A tyrosine sits on a helix of the target, Apoptogenic protein 1, mitochondrial, from Hymenoptera, with both nonpolar and charged side chains around it. A 65-residue minibinder was varied against this site. All structures and binding outcomes here were computed, and none was measured.

Target sequence: MMKFCSYQNFKYCRNFNRLYSTTLPNLKISKESSKTGDIIGPPDELSNLRPIIFAKPDNETETEKKYRLAKEKTQEWNQEFWSKHNAKFIQERKEFQKNLTADGKSITADEMSVFYKSFLDRTWIIHLTYNISWYKQNIRNLFLEMKVRLSKLKFK

Starting binder: SREELIEEIIEAFVEYNPGASVIAKDLLEEYFEKGNEAAKEILVKFFGIPAERLEKYAEEIKEAE

Here is the predicted structure of the unmutated complex.
């Protein structure tokens, strides 16, 4: 279950992505989720990530609070990363296409491949750093979840 | 139809990593719709998508017409 989570190995990242990416009908979300659990909104236009309002339990313990705040921090970090990274990609793609169509010519697939390769080669360290941080945060959040579950068990 | 199958496959990849979807969608369209082999290589190298899985989907698209 606890596997490396990276975009290079989608199979192993599936469970961690599902923690924050559960899809619900937009109209149904706010009524049912606010009473029984987390509220999941529509995808952000830049990050394409659905924001989650994590449920606060009644009489929240210190352990439960740490877990909820850790999930909120992970979500904020993830939203910020993808919003910035996607915005940079969209801007650079637009500038590349503008430069190549200045004389009215259309862009070939080979020319676009040059852009994609250049962008990803320039940003691959950022992707690696993101994946390492994502993995570390998912492990921490899993550990905190286990602590919450154990704290609800009574000896005997 | 071919176009519907391509969209369905792209949506499946986007579901696994929604944040990377903007870049990955462009590359998946380049490969599946235009046959751009360089886009496949980029998807494998930087997104970690197995080449055989991309090739299998490309075969399915080809069989759909």
């Amino acid at each position: 279950m606890m596997k490396f989570c990276s975009y290079q190995n989608f199979k192993y990242c599936r469970n961690f992505n599902r923690l924050y990416s559960t899809t619900l009908p937009n109209l149904k979300i706010s009524k049912e989720s606010s009473k029984t659990g987390d509220i999941i909104g529509p995808p952000d236009e830049l990050s394409n990530l659905r924001p989650i309002i994590f449920a606060k339990p009644d009489n929240e313990t210190e352990t439960e609070k740490k877990y909820r705040l850790a999930k909120e921090k992970t979500q904020e970090w993830n939203q910020e990363f993808w919003s910035k990274h996607n915005a940079k990609f969209i801007q650079e793609r637009k500038e590349f296409q503008k430069n190549l169509t200045a004389d009215g010519k259309s862009i070939t697939a080979d020319e676009m491949s040059v852009f994609y390769k250049s962008f990803l080669d320039r940003t691959w360290i950022i992707h690696l750093t993101y994946n390492i941080s994502w993995y570390k945060q998912n492990i921490r959040n899993l550990f905190l979840e286990m602590k919450v579950r154990l704290s609800k068990l009574k000896f005997k | 139809s071919r176009e519907e199958l391509i969209e369905e496959i792209i949506e499946a990849f986007v579901e696994y990593n929604p944040g990377a979807s903007v870049i990955a969608k462009d590359l998946l369209e380049e490969y599946f719709e235009k046959g751009n082999e360089a886009a496949k290589e980029i998807l494998v190298k930087f997104f970690g998508i197995p080449a055989e899985r991309l090739e299998k989907y490309a075969e399915e698209i080809k069989e759909a017409e």

Each candidate was built from, and compared with, the parent sequence, meaning the best design up to that point. Mutations always refer to the binder.

The first candidate carried G48V, at a loop glycine with no steady target contact. It is worth a look because it didn't move predicted binding. The pose shifted, but valine found no lasting partner either.

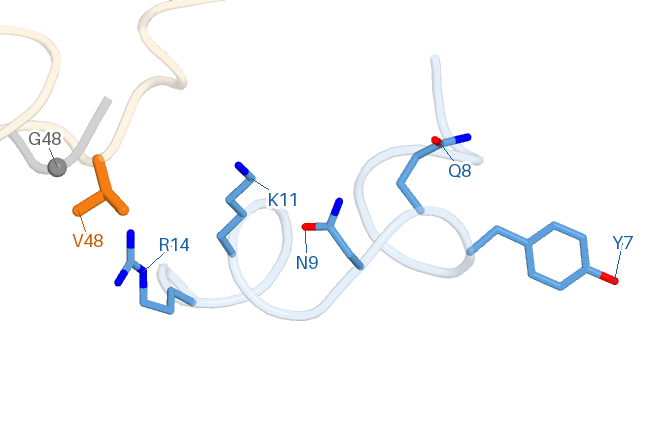
G48V, with the old residue in gray, the new one in orange, and target Tyr7, Gln8 and Asn9 in blue. These views use one predicted model apiece and draw its polar contacts as dashes; the text goes by what most predictions agree on, which may be fewer bonds.

L27K replaced a helix 2 leucine that rested against target Tyr116. The binder came out likely far looser than the parent sequence. It could not be placed reliably, so its contacts are unknown, though burying a charge beside the ring was plausibly costly.

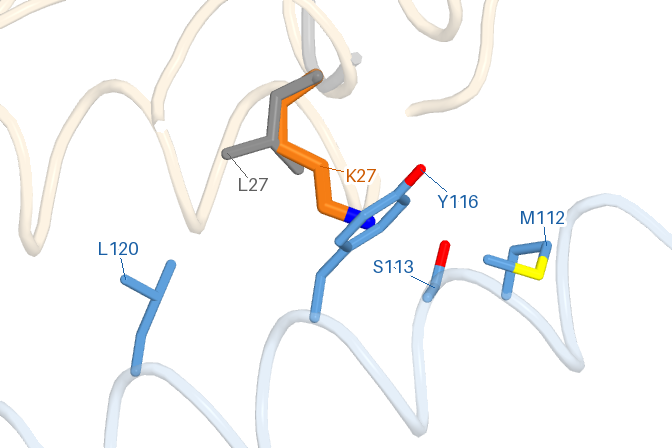
L27K laid onto the earlier design's pose, with target Met112, Ser113, Tyr116 and Leu120.

Binder Val22, also in helix 2, touched target Asn86 and Ile90. With V22R swapped in, the design ended up a weaker predicted binder. No trustworthy pose emerged; perhaps the long, charged arginine did not fit where valine had.

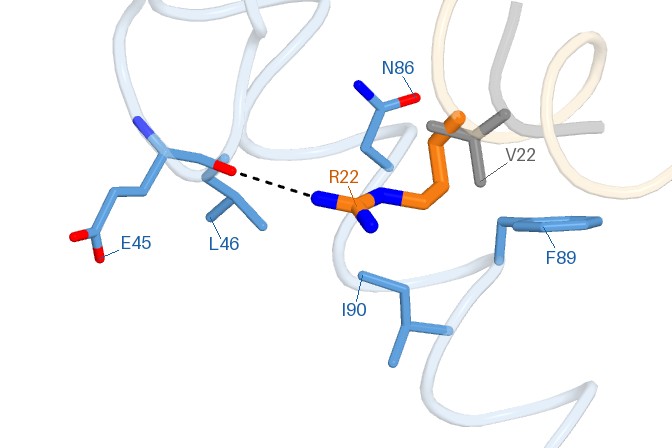
V22R with target Asn86, Phe89 and Ile90.

D26A changed a helix 2 aspartate that lay against target Phe89 and Tyr116, hydrogen-bonded to that tyrosine and formed a salt bridge with target Arg93. Predicted binding stayed put. In a shifted pose, alanine kept both ring contacts and lost the polar bonds, suggesting that those bonds added little net benefit.

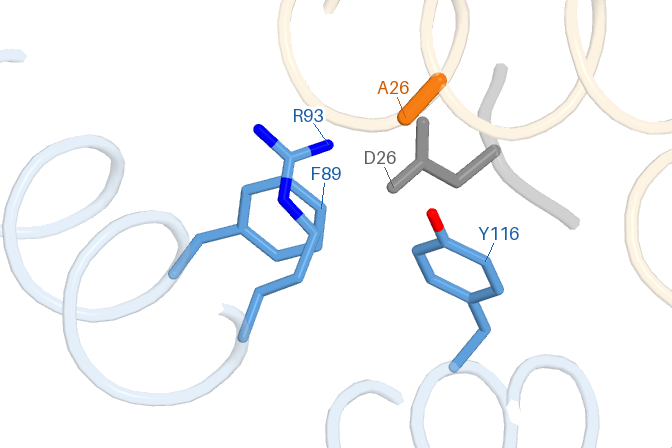
D26A with target Phe89, Arg93 and Tyr116.

G48L returned to the loop glycine that lacked a steady partner. For this variant, expected binding was on par with the parent sequence. Leucine reached target Met1 and Lys3, but the pose moved and binder Ile42 lost target Tyr116 and Leu120, so gains and losses may have cancelled.

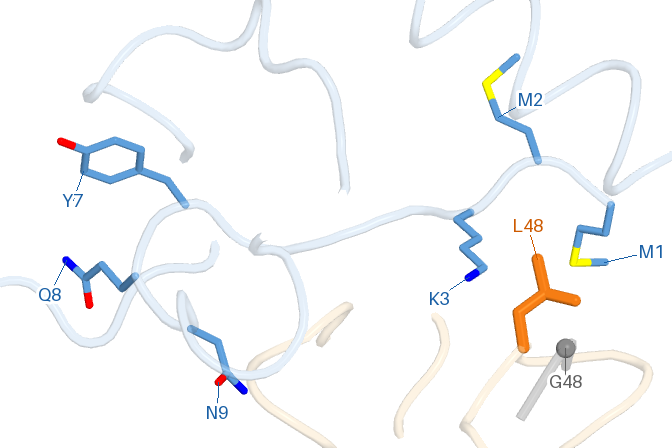
G48L with target Met1, Met2 and Lys3.

E30L replaced a helix 2 glutamate that leaned on target Tyr116. It deserves attention because it greatly improved predicted binding, and it entered the parent sequence. Leucine touched target Ala109 and Met112 as well as Tyr116, a nonpolar patch that probably suited it better than a carboxylate. As the pose adjusted, binder Ile23 gained target Leu120, and binder Asn36 traded a hydrogen bond to the target's Ala109 backbone for one to Asp110.

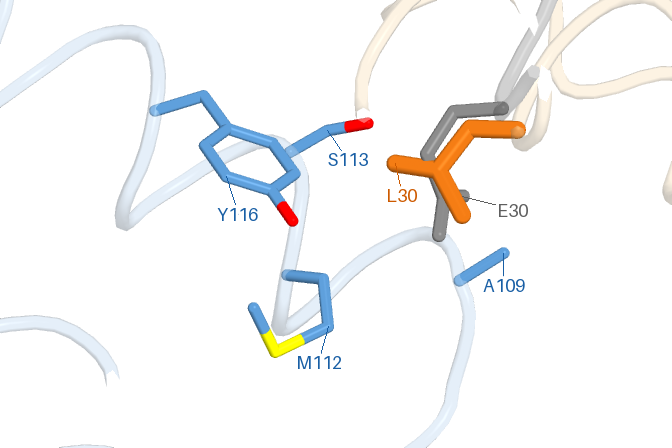
E30L with target Ala109, Met112 and Tyr116.

G19A and I23P came together in helix 2. The glycine's backbone had hydrogen-bonded to target Asn86, while the isoleucine contacted target Phe89, Tyr116 and Leu120. The prediction was much looser binding, with no dependable pose. Proline inside a helix is a natural suspect, since it breaks backbone hydrogen bonding, but neither mutation was tested alone.

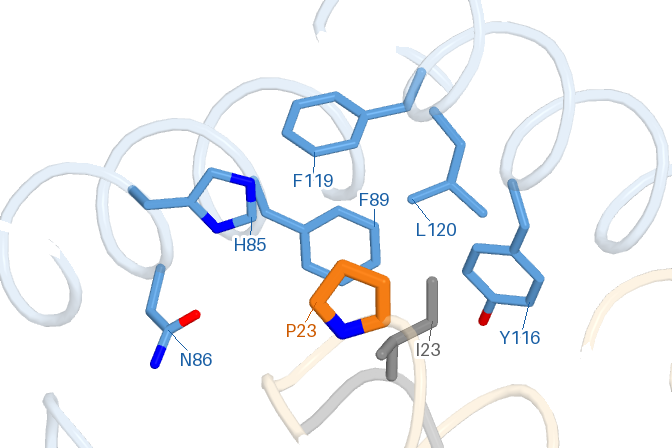
I23P with target Phe89, Tyr116, Phe119 and Leu120.

Binder Leu27 still lay against target Tyr116. Swapping in L27I gave a stronger predicted binder, and the mutation was carried forward. Isoleucine kept the tyrosine contact, while in the shifted pose target Ser113 gained contact with binder Leu30 and lost its hydrogen bond to binder Asn36. Together with the lysine result, this suggests a nonpolar position where shape matters, though the contacts don't clearly explain the gain.

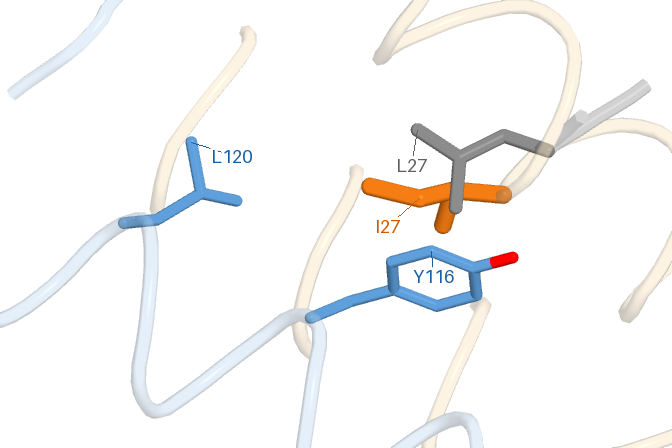
L27I with target Tyr116 and Leu120.

A38H enlarged a helix 3 alanine that only grazed target Ser113. Modelled binding stayed about where it was. The pose shifted, and histidine merely brushed target Asp110 and Ser113, probably too peripheral to matter.

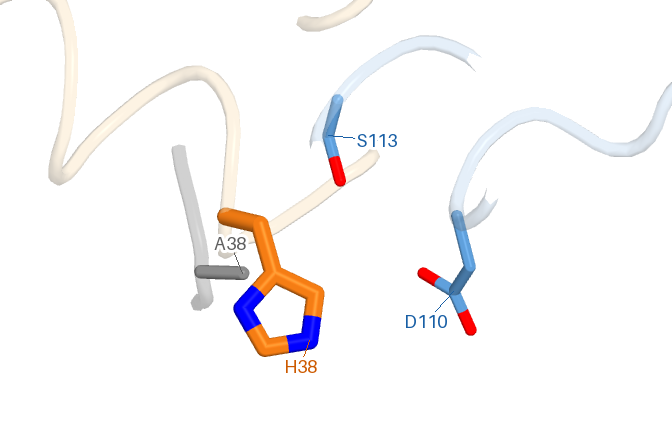
A38H with target Asp110 and Ser113.

The next candidate combined S21G and F46Y. The serine, in helix 2, had hydrogen-bonded to target Asn48, and the phenylalanine, in helix 3, touched target Met2, Leu120 and Asp121. Expected binding was stronger than the parent sequence's, so both mutations were kept. In the new pose, the glycine had no steady contact. The tyrosine met target Met1, Lys117 and Leu120, hydrogen-bonded to Asp121 and made a backbone-to-backbone hydrogen bond with Phe4. A ring bearing a hydroxyl plausibly suits this mixed surface, but the credit belongs to the pair.

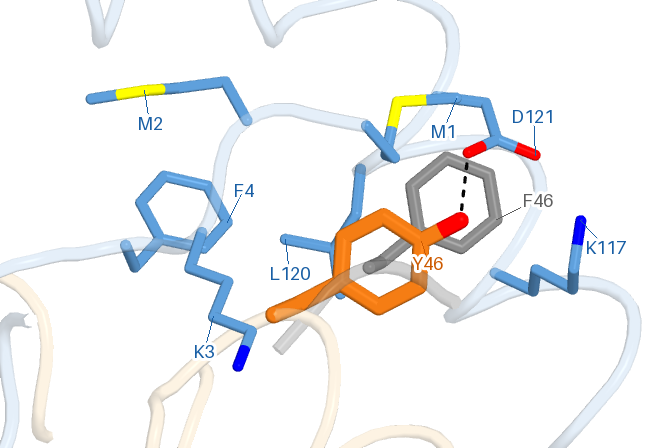
F46Y with target Met1, Phe4, Lys117, Leu120 and Asp121.

Y16R and Y46E replaced two binder tyrosines, one in helix 1 against target Asn9, the other with the contacts just described. The pair is instructive because it impaired predicted binding. The pose moved, with the arginine near target Arg14 and Arg18. The glutamate kept target Leu120 but lost both hydrogen bonds and sat close to target Asp121. Repulsion between like charges at either site could have contributed.

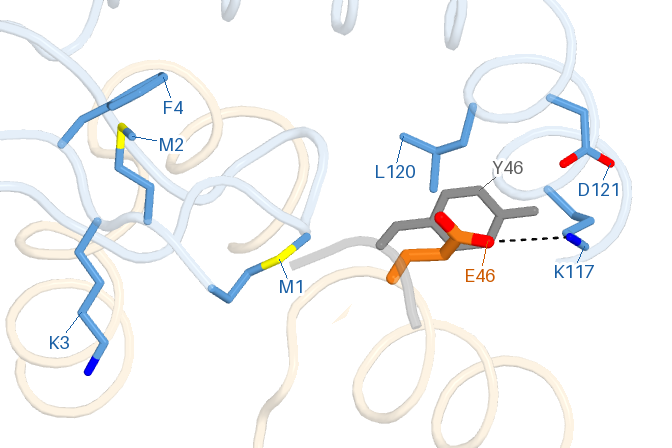
Y46E with target Phe4, Lys117, Leu120 and Asp121.

G19L altered the glycine whose backbone bonded to target Asn86. This candidate was predicted to bind far more loosely than the parent sequence. Leucine reached target Trp82, His85, Phe89 and Phe119, yet the backbone bond disappeared, and binder Ala20, Asp26 and Leu30 each lost a target contact. The bulky side chain seems to have pushed helix 2 out of its seat.

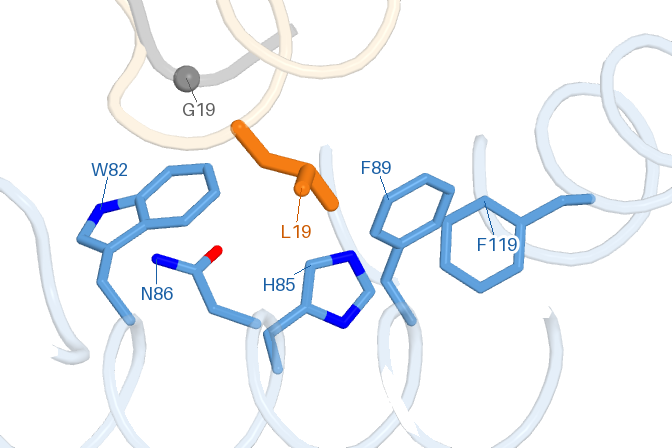
G19L, with the old binder laid onto the new pose, beside target Trp82, His85, Asn86, Phe89 and Phe119.

D26E and I42P changed the aspartate facing target Phe89, Arg93 and Tyr116, and a helix 3 isoleucine lying on target Ser113 and Lys117. With both swapped in, the design ended up a much weaker predicted binder. The pose shifted, and glutamate preserved all of the aspartate's interactions, whereas proline only skimmed target Leu120. That hints at a disturbed helix 3, although the mutations were not separated.

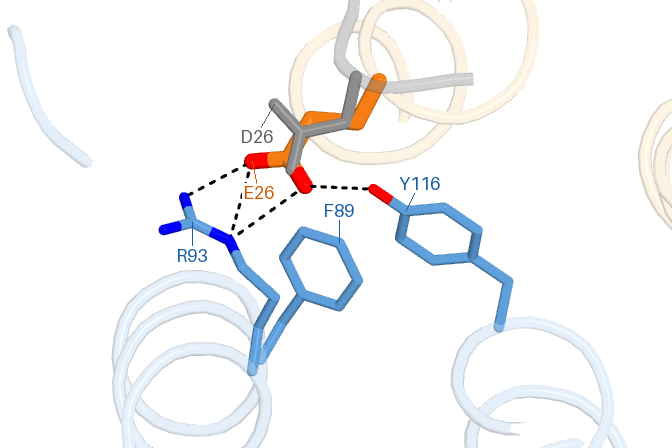
D26E with target Phe89, Arg93 and Tyr116.

I42F changed only that isoleucine beside target Ser113 and Lys117. Predicted binding went down sharply. Phenylalanine kept both partners and added target Tyr116 and Leu120 in an altered pose, so the contacts alone don't explain the drop. The ring may have been too large to fit comfortably.

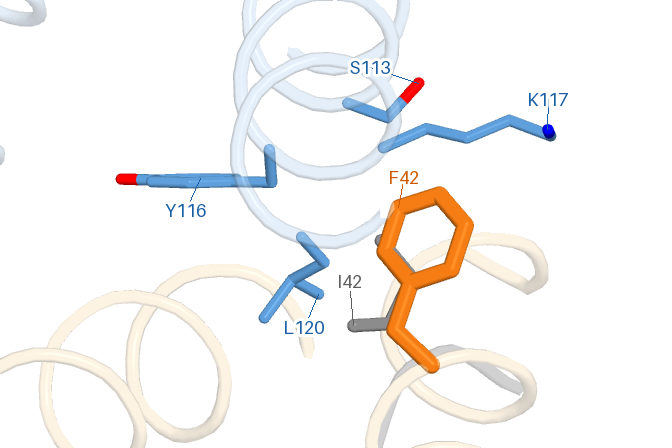
I42F with target Ser113, Tyr116, Lys117 and Leu120.

I42D put aspartate in place of the same isoleucine. For this variant, expected binding roughly matched the parent sequence, which stayed unchanged. In a shifted pose, aspartate touched target Lys117 and Leu120. The position apparently tolerated charge better than bulk or, possibly, proline.

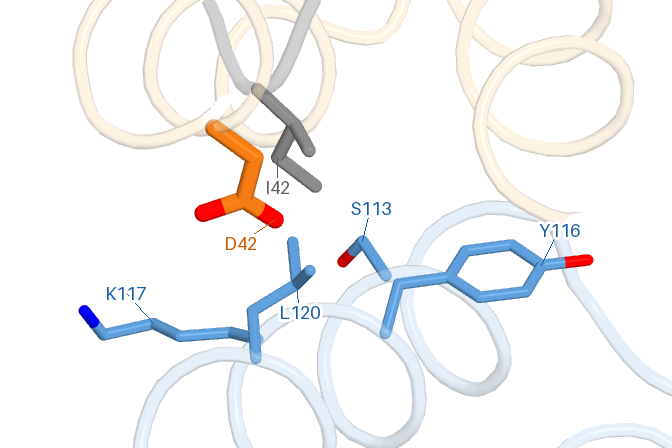
I42D with target Ser113, Lys117 and Leu120.

G19P revisited the glycine bonded to target Asn86. It merits a look because it left predicted binding about the same, and the parent sequence kept glycine. Proline preserved the backbone bond and touched target Leu49 and Trp82. Proline is often comfortable at the start of a helix, and its compact ring presumably fitted where leucine could not.

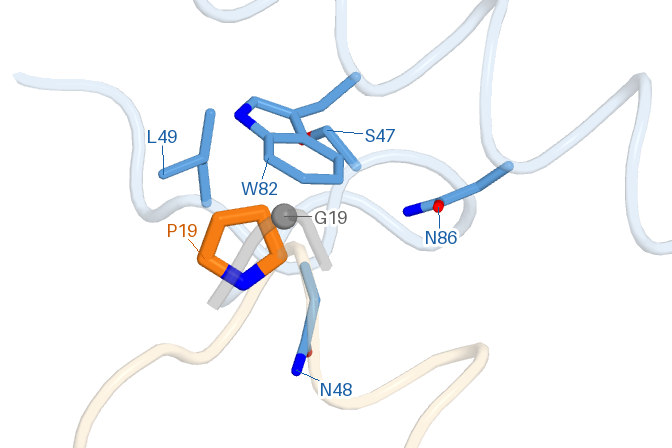
G19P with target Leu49, Trp82 and Asn86.

L30T replaced the leucine nestled among target Ala109, Met112, Ser113 and Tyr116. The computed result was a looser binder than the parent sequence. As the pose moved, threonine kept Ala109 and Tyr116 and hydrogen-bonded to the latter, but lost Met112 and Ser113. As with the original glutamate, a polar side chain probably covered this patch less well.

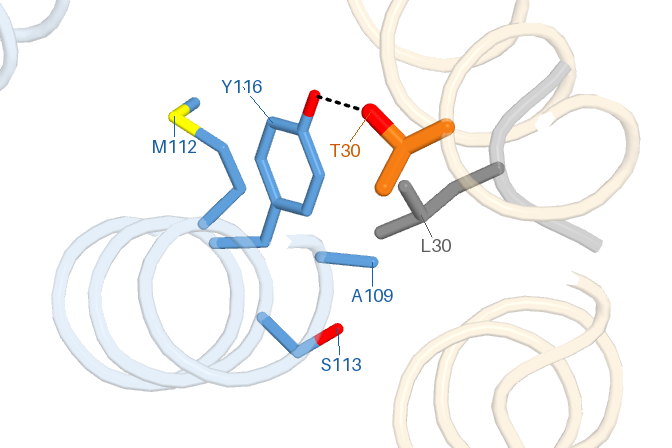
L30T with target Ala109, Met112, Ser113 and Tyr116.

The best design overall carried S21G, L27I, E30L and F46Y. Its predicted binding was far better than the starting binder's, and its interface was modelled with confidence.

Final sequence: SREELIEEIIEAFVEYNPGAGVIAKDILELYFEKGNEAAKEILVKYFGIPAERLEKYAEEIKEAE

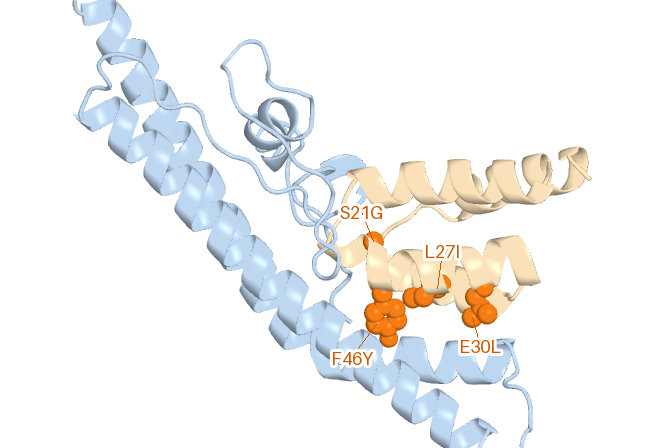
The whole final complex, with the target pale blue, the binder pale orange, and side chains that differ from the start as orange spheres.

For a binder to this target, the predictions favored nonpolar side chains around target Tyr116, above all leucine at binder position 30, with isoleucine at 27. Further along helix 2, binder Ile23 covered target Phe89 and Phe119, and position 19 did best with glycine or proline, which kept the backbone bond to target Asn86. On helix 3, they favored tyrosine at 46, facing target Leu120 and Asp121, at least when paired with glycine at 21. Binder position 42 accepted isoleucine or aspartate, while 26, 38 and 48 were indifferent to the single mutations tried.

The predictions argued against lysine at binder position 27, arginine at 22, polar residues at 30, and bulk at 19 or 42. Less certainly, since the evidence came from paired mutations, they also disfavored proline within the contact helices and charges placed beside like charges on the target.